# Designing a nanobody against quinol monooxygenase YgiN

The target was quinol monooxygenase YgiN from Desulfobulbaceae.

Target sequence: MLLSLITIYPFPGDESKIIDVLDSMQGVVTTKADCQGCFLTVEAITGRSICYMERWRTREALDRHLRSPLYRQILEVIELSRGQPTFEFLEVKELGGLSLVEQARVLNPVTENSTKET

Starting nanobody, numbered sequentially along the chain: QVQLQESGGGLVQAGGSLRLSCAASGSTSSIRSMGWYRQAPGKEREFVATIGRGGFKLYADSVKGRFTISRDNAKNTVYLQMNSLKPEDTAVYYCAVFVSRSFLTFENYHYWGQGTQVTVSS

In silico complex, binder last:
């Protein structure tokens, strides 16, 4: 699975415009068969950075998207950033959901003998 | 849960106009954007236009300059004004809304209307 992460630092007053553009683009991106998800977040404390995330099934699907006319509009939004935007492309393996936490917390320290100290 | 009700399709001569409407009801506060997609017989569904909450509009190249999307936020209704219609525009037109979802879900991000037929005769 491929993750695309873009962080944008809007000028004050541009935040809602950038969110509106990305909301429209997410509506199109998430209809593509190889798109496995799309997400938009705002940094909670300052509200001064926006992270736009996409999940793609294959590298080929990501590359087609990066070449698309739709992605050109994403790049135009990035030009509204007051600081250098960041791009990160990651290949990841999904390990699980809440069950991963539950399994780790049920790990058997109980199988260790509690009388080991003397 | 969002329910969508489409209207405004029909038969029209080439060069003519139609206006499609789609009203959303139910849990509409989760809607991020609204849009139109179309599917001709024997073809894959294709994007036509979307509009965000703040009014940003995006169009497919094939309809740019001829179609206009608009939104009435008070009514949760999206419209598609289709001008200068061509026989190639003949399709079933679907209204869709994009909703907020968790990043890690594989759940459907859209609610879809039933579709309305648009037929453009030459």
């Amino acid at each position: 699975m491929l993750l695309s992460l873009i962080t944008i630092y809007p000028f004050p007053g541009d935040e809602s415009k950038i969110i509106d553009v990305l909301d429209s683009m997410q509506g199109v991106v998430t209809t593509k068969a190889d798109c496995q998800g799309c997400f938009l977040t705002v940094e909670a404390i300052t509200g001064r950075s926006i992270c736009y995330m996409e999940r793609w099934r294959t590298r080929e699907a990501l590359d087609r998207h990066l070449r698309s006319p739709l992605y050109r509009q994403i790049l135009e939004v990035i030009e509204l950033s007051r600081g250098q935007p960041t791009f990160e492309f990651l290949e990841v393996k999904e390990l699980g959901g809440l069950s991963l936490v539950e399994q780790a917390r049920v790990l058997n320290p109980v199988t260790e003998n509690s009388t080991k100290e003397t | 849960q969002v329910q969508l009700q489409e209207s405004g399709g029909g038969l029209v001569q080439a060069g003519g106009s139609l206006r499609l409407s789609c009203a959303a009801s139910g849990s509409t506060s989760s809607i991020r954007s609204m849009g139109w997609y179309r599917q001709a017989p024997g073809k894959e569904r294709e994007f036509v236009a979307t509009i965000g909450r703040g009014g940003f509009k995006l169009y497919a190249d094939s309809v740019k300059g001829r179609f206009t999307i608009s939104r009435d936020n008070a009514k949760n209704t999206v419209y598609l004004q289709m001008n200068s219609l061509k026989p190639e525009d003949t399709a079933v037109y679907y209204c869709a809304v994009f909703v907020s979802r968790s990043f890690l879900t594989f759940e459907n991000y859209h609610y879809w209307g039933q579709g309305t037929q648009v037929t453009v005769s030459s």

All structures and binding outcomes described here were computed, and none was measured by experiment.

## Aromatic residues of CDR3

Round 1 introduced F103D into the binder's CDR3, where the phenylalanine had rested against target F39. The mutation was predicted to strengthen binding, and this design became the template. D103 made no lasting contact with the target, but binder R32 gained a hydrogen bond to target Q26. The benefit may therefore have been indirect, perhaps through a change in how the loop sat.

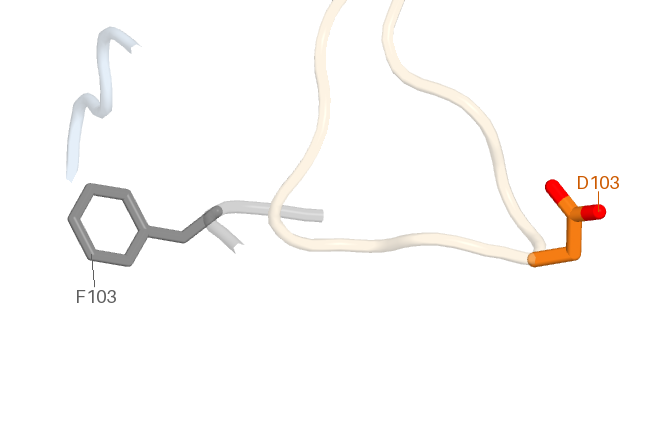
F103D, with the old binder laid onto the new pose and the old side chain gray and the new one orange; target residues, blue in the close-ups, are here too distant to be drawn. Each close-up shows one of several predicted models, with close polar atoms joined by dashes; some don't hold up in repeat predictions, and the text doesn't count them.

In round 2, F98Y added a hydroxyl to a CDR3 ring lying against target Q26 and G27. Predicted binding was unchanged, so the template stayed. Y98 covered the same residues, while binder H110 gained a hydrogen bond to target T30 and binder R32 lost its bond to Q26.

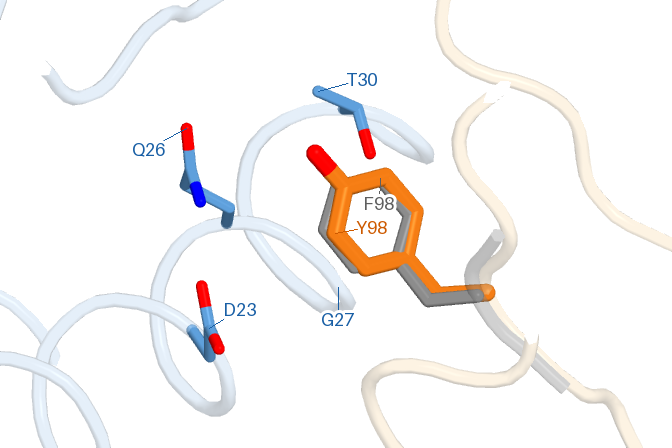
F98Y with target D23, Q26, G27 and T30.

## The CDR2 turn and CDR3 position 108

Binder F56, in CDR2, lay against target D20 and V21 and hydrogen-bonded to D20 through its backbone. Round 3 tested F56L, which was predicted to be harmful. Leucine touched both residues but lost the backbone bond, and hydrogen bonds from binder Y37, G52 and R53 also disappeared.

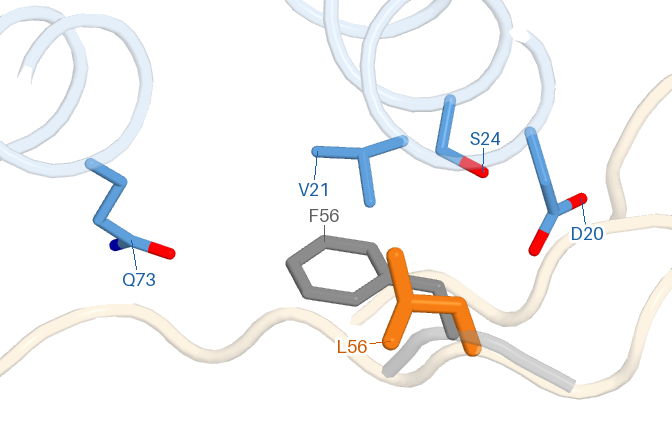
F56L with target D20, V21, S24 and Q73.

Round 4 made G52T at a CDR2 glycine whose backbone bonded to target S24. This design was predicted to bind worse. Threonine pressed against target D20 and S24, but the S24 bond was gone, as were the backbone bonds from binder R53 and G54 to D20. A branched side chain probably crowded the loop's approach to the target helix.

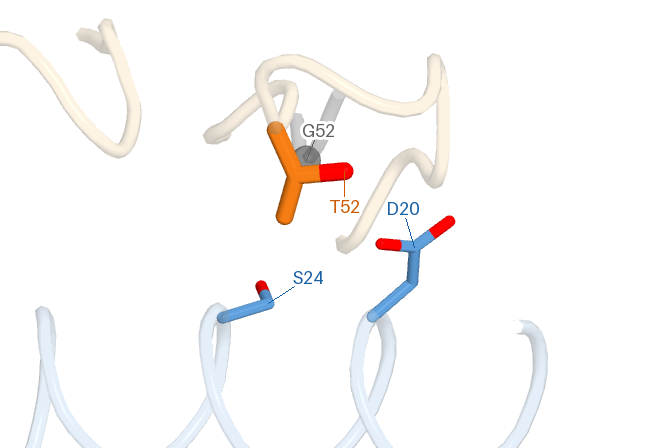
G52T with target D20 and S24.

In round 5, N108T replaced a CDR3 asparagine that hydrogen-bonded to the backbone of target C38. The mutation was predicted to be harmless. Threonine only grazed target Q26, T30 and C38, suggesting that the bond was dispensable in this template.

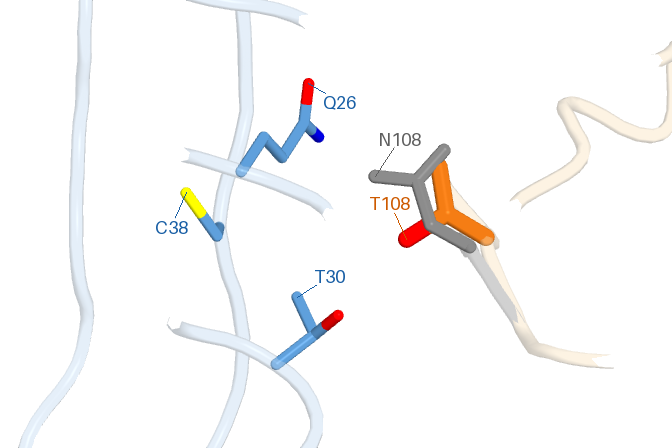
N108T with target Q26, T30 and C38.

Round 6 tried F56I at the binder ring beside target D20 and V21. Predicted binding was essentially unchanged. Like leucine, isoleucine kept both contacts while several CDR2 backbone bonds were lost. An aromatic ring thus seemed unnecessary here, although the contacts did not clearly explain why the two isomers differed.

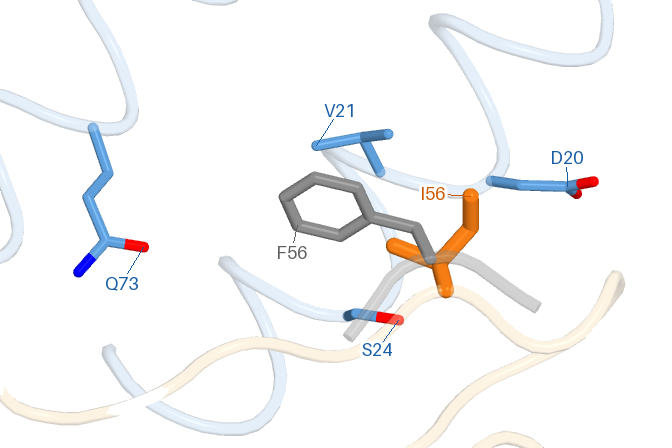
F56I with target D20, V21, S24 and Q73.

Binder G54 also bonded to target D20 through its backbone, and round 7 enlarged it with G54F. The change was predicted to be neutral. The ring lay against target S16 and D20, and the backbone bond survived. Losses at binder Y37, G52 and F106 may have offset the added contact.

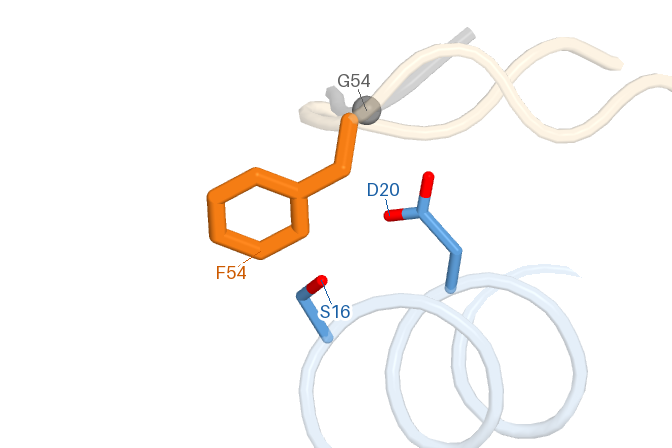
G54F with target S16 and D20.

In round 8, N108Q lengthened the binder side chain that bonded to the backbone of target C38. It was predicted to be harmless. Q108 found no consistent partner, again implying that this template depended little on the position. The template still carried F103D alone.

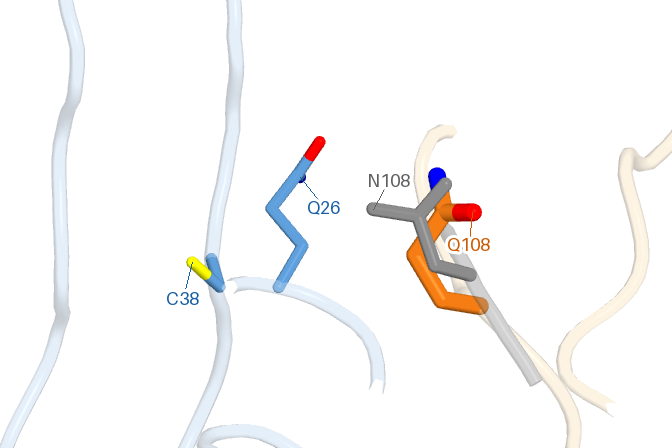
N108Q with target Q26 and C38.

## CDR3 along target residues 26 to 39

Binder H110 touched target G27, T30 and T31 and hydrogen-bonded to the G27 backbone. Round 9 substituted it with H110I, and predicted binding was unchanged. Isoleucine kept only the T30 contact. Nonpolar contact with that threonine may have compensated for the missing bond.

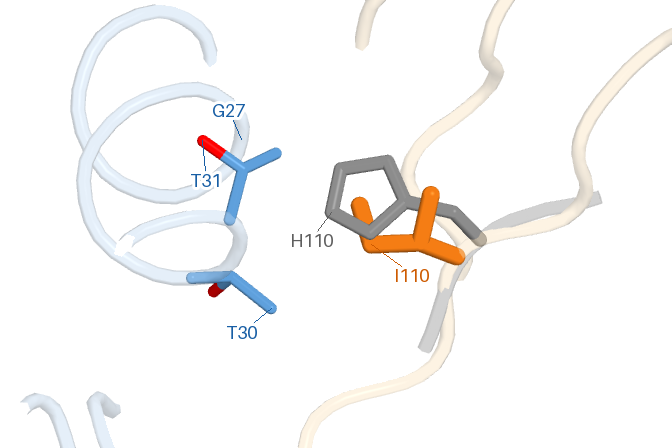
H110I with target G27, T30 and T31.

Round 10 made F106L where the binder's ring met target F39. This too was predicted to be harmless. Leucine still reached F39, so a smaller hydrophobic group apparently sufficed.

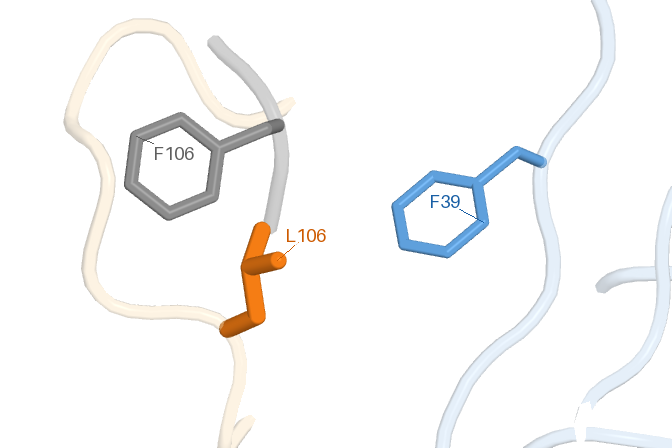
F106L with target F39, the old binder laid onto the new pose.

Round 11 introduced F98H at the binder ring over target Q26 and G27. The mutation was predicted to be helpful, and F103D/F98H became the template. Histidine kept both contacts, while its neighbors rearranged. Binder N108 gained a hydrogen bond to target Q26, and binder T50 and F56 reached target V28 and M25, respectively. Hydrogen bonds from binder R32 to Q26, Y37 to G27 and G52 to S24 were lost. Since tyrosine had brought no advantage, histidine's smaller, polar ring may have let the surfaces settle together differently.

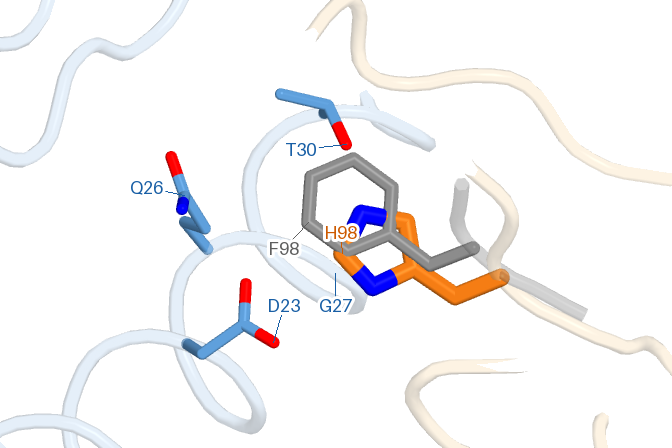
F98H with target D23, Q26, G27 and T30.

## Polar contacts and the flanks of CDR2

In CDR1, binder R32 lay against target D23 and formed a salt bridge with it. Round 12 tested R32L, which was predicted to weaken binding greatly. Leucine had no persistent contact, and the new links from binder F56 to target M25 and from binder N108 to target Q26 vanished. The charge pair probably helped hold the whole binder in position.

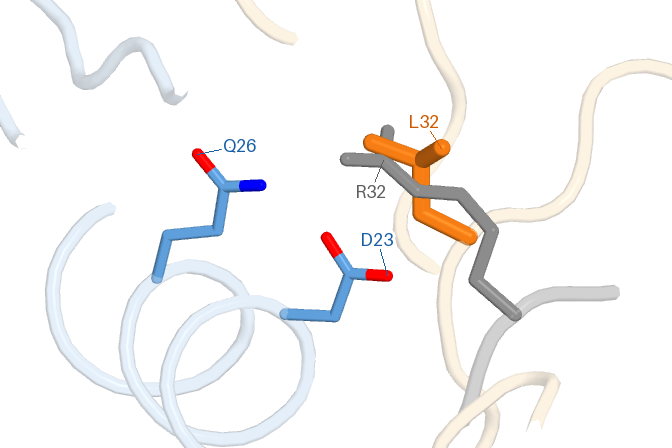
R32L with target D23 and Q26.

Round 13 repeated N108Q on the current template, where the asparagine touched target T30 and hydrogen-bonded to both Q26 and the C38 backbone. This time predicted binding was reduced. Glutamine kept only the C38 bond, presumably because its extra length placed the amide poorly for both partners. A mutation tolerated in one background had become costly in another.

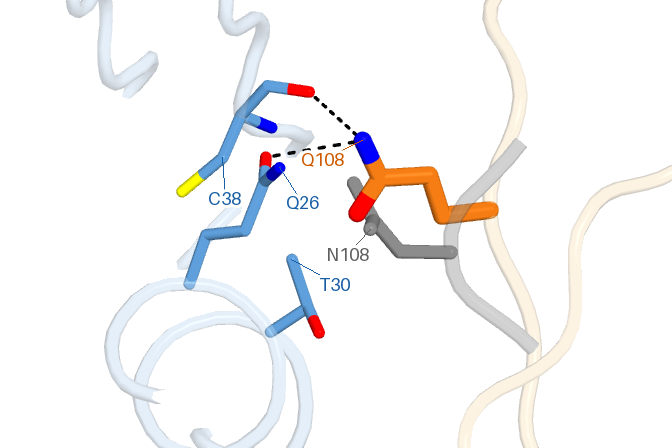
N108Q with target Q26, T30 and C38.

Round 14 made G54S at a binder glycine that now only skimmed target D20. The mutation was predicted to be harmless. Serine made fuller contact with D20. As with phenylalanine earlier, the position seemed to have room for a side chain without profiting from one.

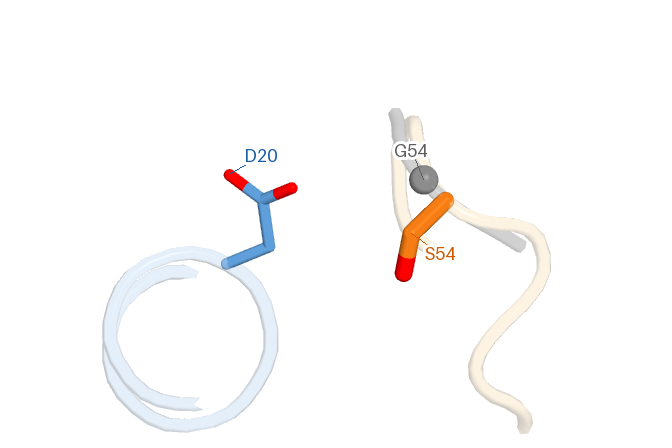
G54S with target D20.

Binder L58, in CDR2, nestled against target L70 and Q73. In round 15, L58R was predicted to be very harmful. No reliable bound arrangement emerged, so the arginine's contacts could not be assigned. A long, charged side chain was plausibly a poor match for this largely nonpolar patch.

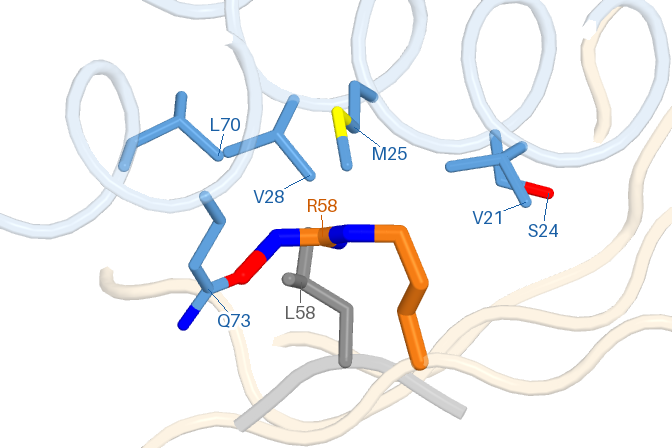
L58R with target V21, S24, M25, V28, L70 and Q73.

Round 16 tested L58H at the same leucine beside target L70 and Q73. The design was predicted to bind far worse. Histidine left those residues for target S24 and M25, hydrogen-bonding to S24, and the binder lost its F56 contact with M25 and its N108 bond to Q26. Both replacements pointed to a need for nonpolar packing, which a new hydrogen bond did not replace.

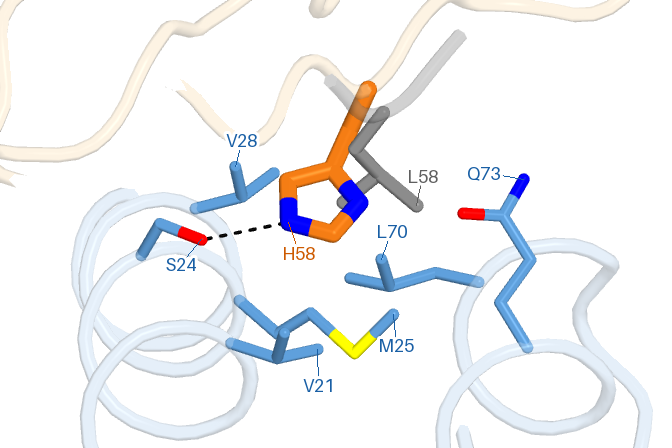
L58H with target V21, S24, M25, V28, L70 and Q73.

## CDR1 and CDR3 beside the target helix

In round 17, S33T added a methyl group to a CDR1 serine that just brushed target S24. Predicted binding was sharply reduced. Threonine contacted target D23, while binder N108 lost both its hydrogen bonds and binder F56 left target M25. The extra bulk may have nudged the binder along the helix, disturbing distant contacts.

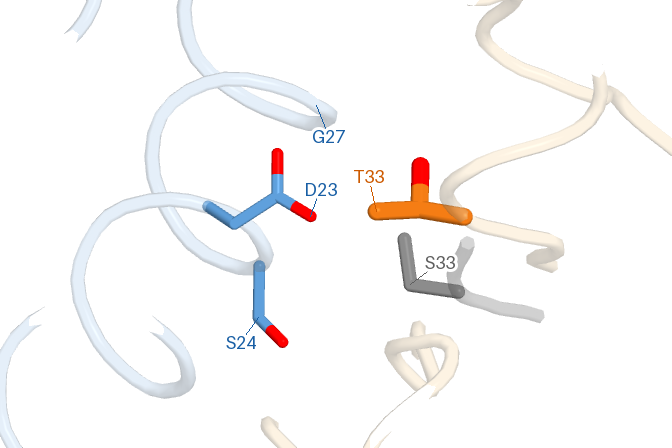
S33T with target D23, S24 and G27.

Round 18 made H110K, replacing the binder histidine that touched target T30 and T31 and bonded to the G27 backbone. It was predicted to weaken binding severely. Lysine kept the bond and the T31 contact but lost T30. Isoleucine had done the reverse and been tolerated on the earlier template, so contact with T30, or the absence of a fixed positive charge, may have mattered more than the bond.

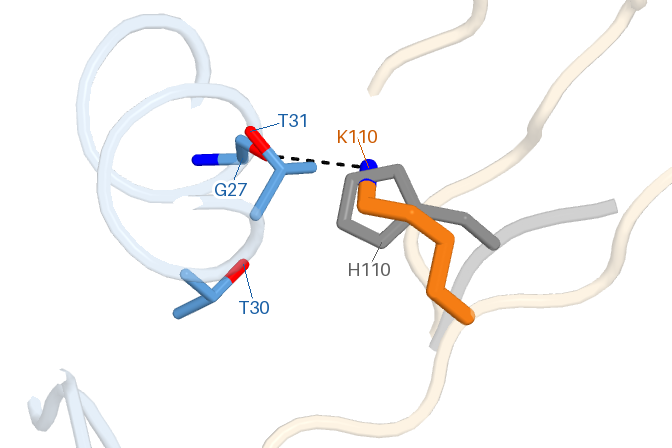
H110K with target G27, T30 and T31.

In round 19, N108S shortened the binder residue linking target Q26, T30 and C38. The mutation was predicted to be harmful. Serine kept the Q26 bond and the T30 contact but lost the C38 bond. Glutamine and serine had each preserved a different hydrogen bond, suggesting that asparagine had the reach to make both.

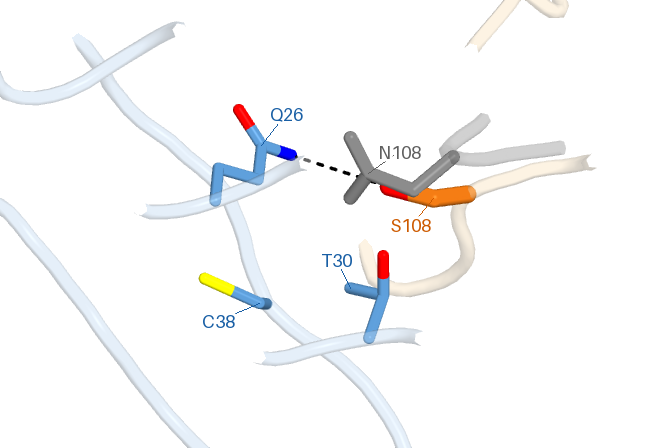
N108S with target Q26, T30 and C38.

## What the target asks of a binder

The best design was F103D/F98H. It was predicted to bind far better than the starting nanobody, with moderate confidence in the modelled interface.

Final sequence: QVQLQESGGGLVQAGGSLRLSCAASGSTSSIRSMGWYRQAPGKEREFVATIGRGGFKLYADSVKGRFTISRDNAKNTVYLQMNSLKPEDTAVYYCAVHVSRSDLTFENYHYWGQGTQVTVSS

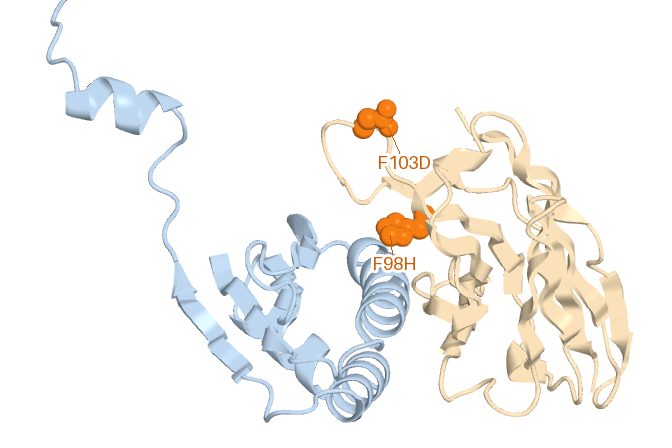
The whole final complex, with the target pale blue, the binder pale orange and the side chains that differ from the start as orange spheres.

The predictions favored a binder that followed the target's helical surface from V21 to T31. They favored a positive R32 opposite target D23, a compact H98 over target Q26 and G27, and N108 bridging Q26 and the C38 backbone. Binder position 110 appeared to need a side chain that covered target T30 without lysine's charge. Nonpolar packing was favored at binder L58, against target L70 and Q73, and at binder F56, against target V21 and M25, where isoleucine had been tolerated earlier but leucine had not. Framework residues Y37, F47 and W112 of the binder covered target V28 and T31 but were never varied.

Away from these contacts, the predictions preferred aspartate to phenylalanine at binder position 103 and allowed substitutions at 54 and 106. They argued against removing the charge at 32, adding branched bulk at 33 or 52, placing polar or charged groups at 58, or changing the length of residue 108 once it made both hydrogen bonds.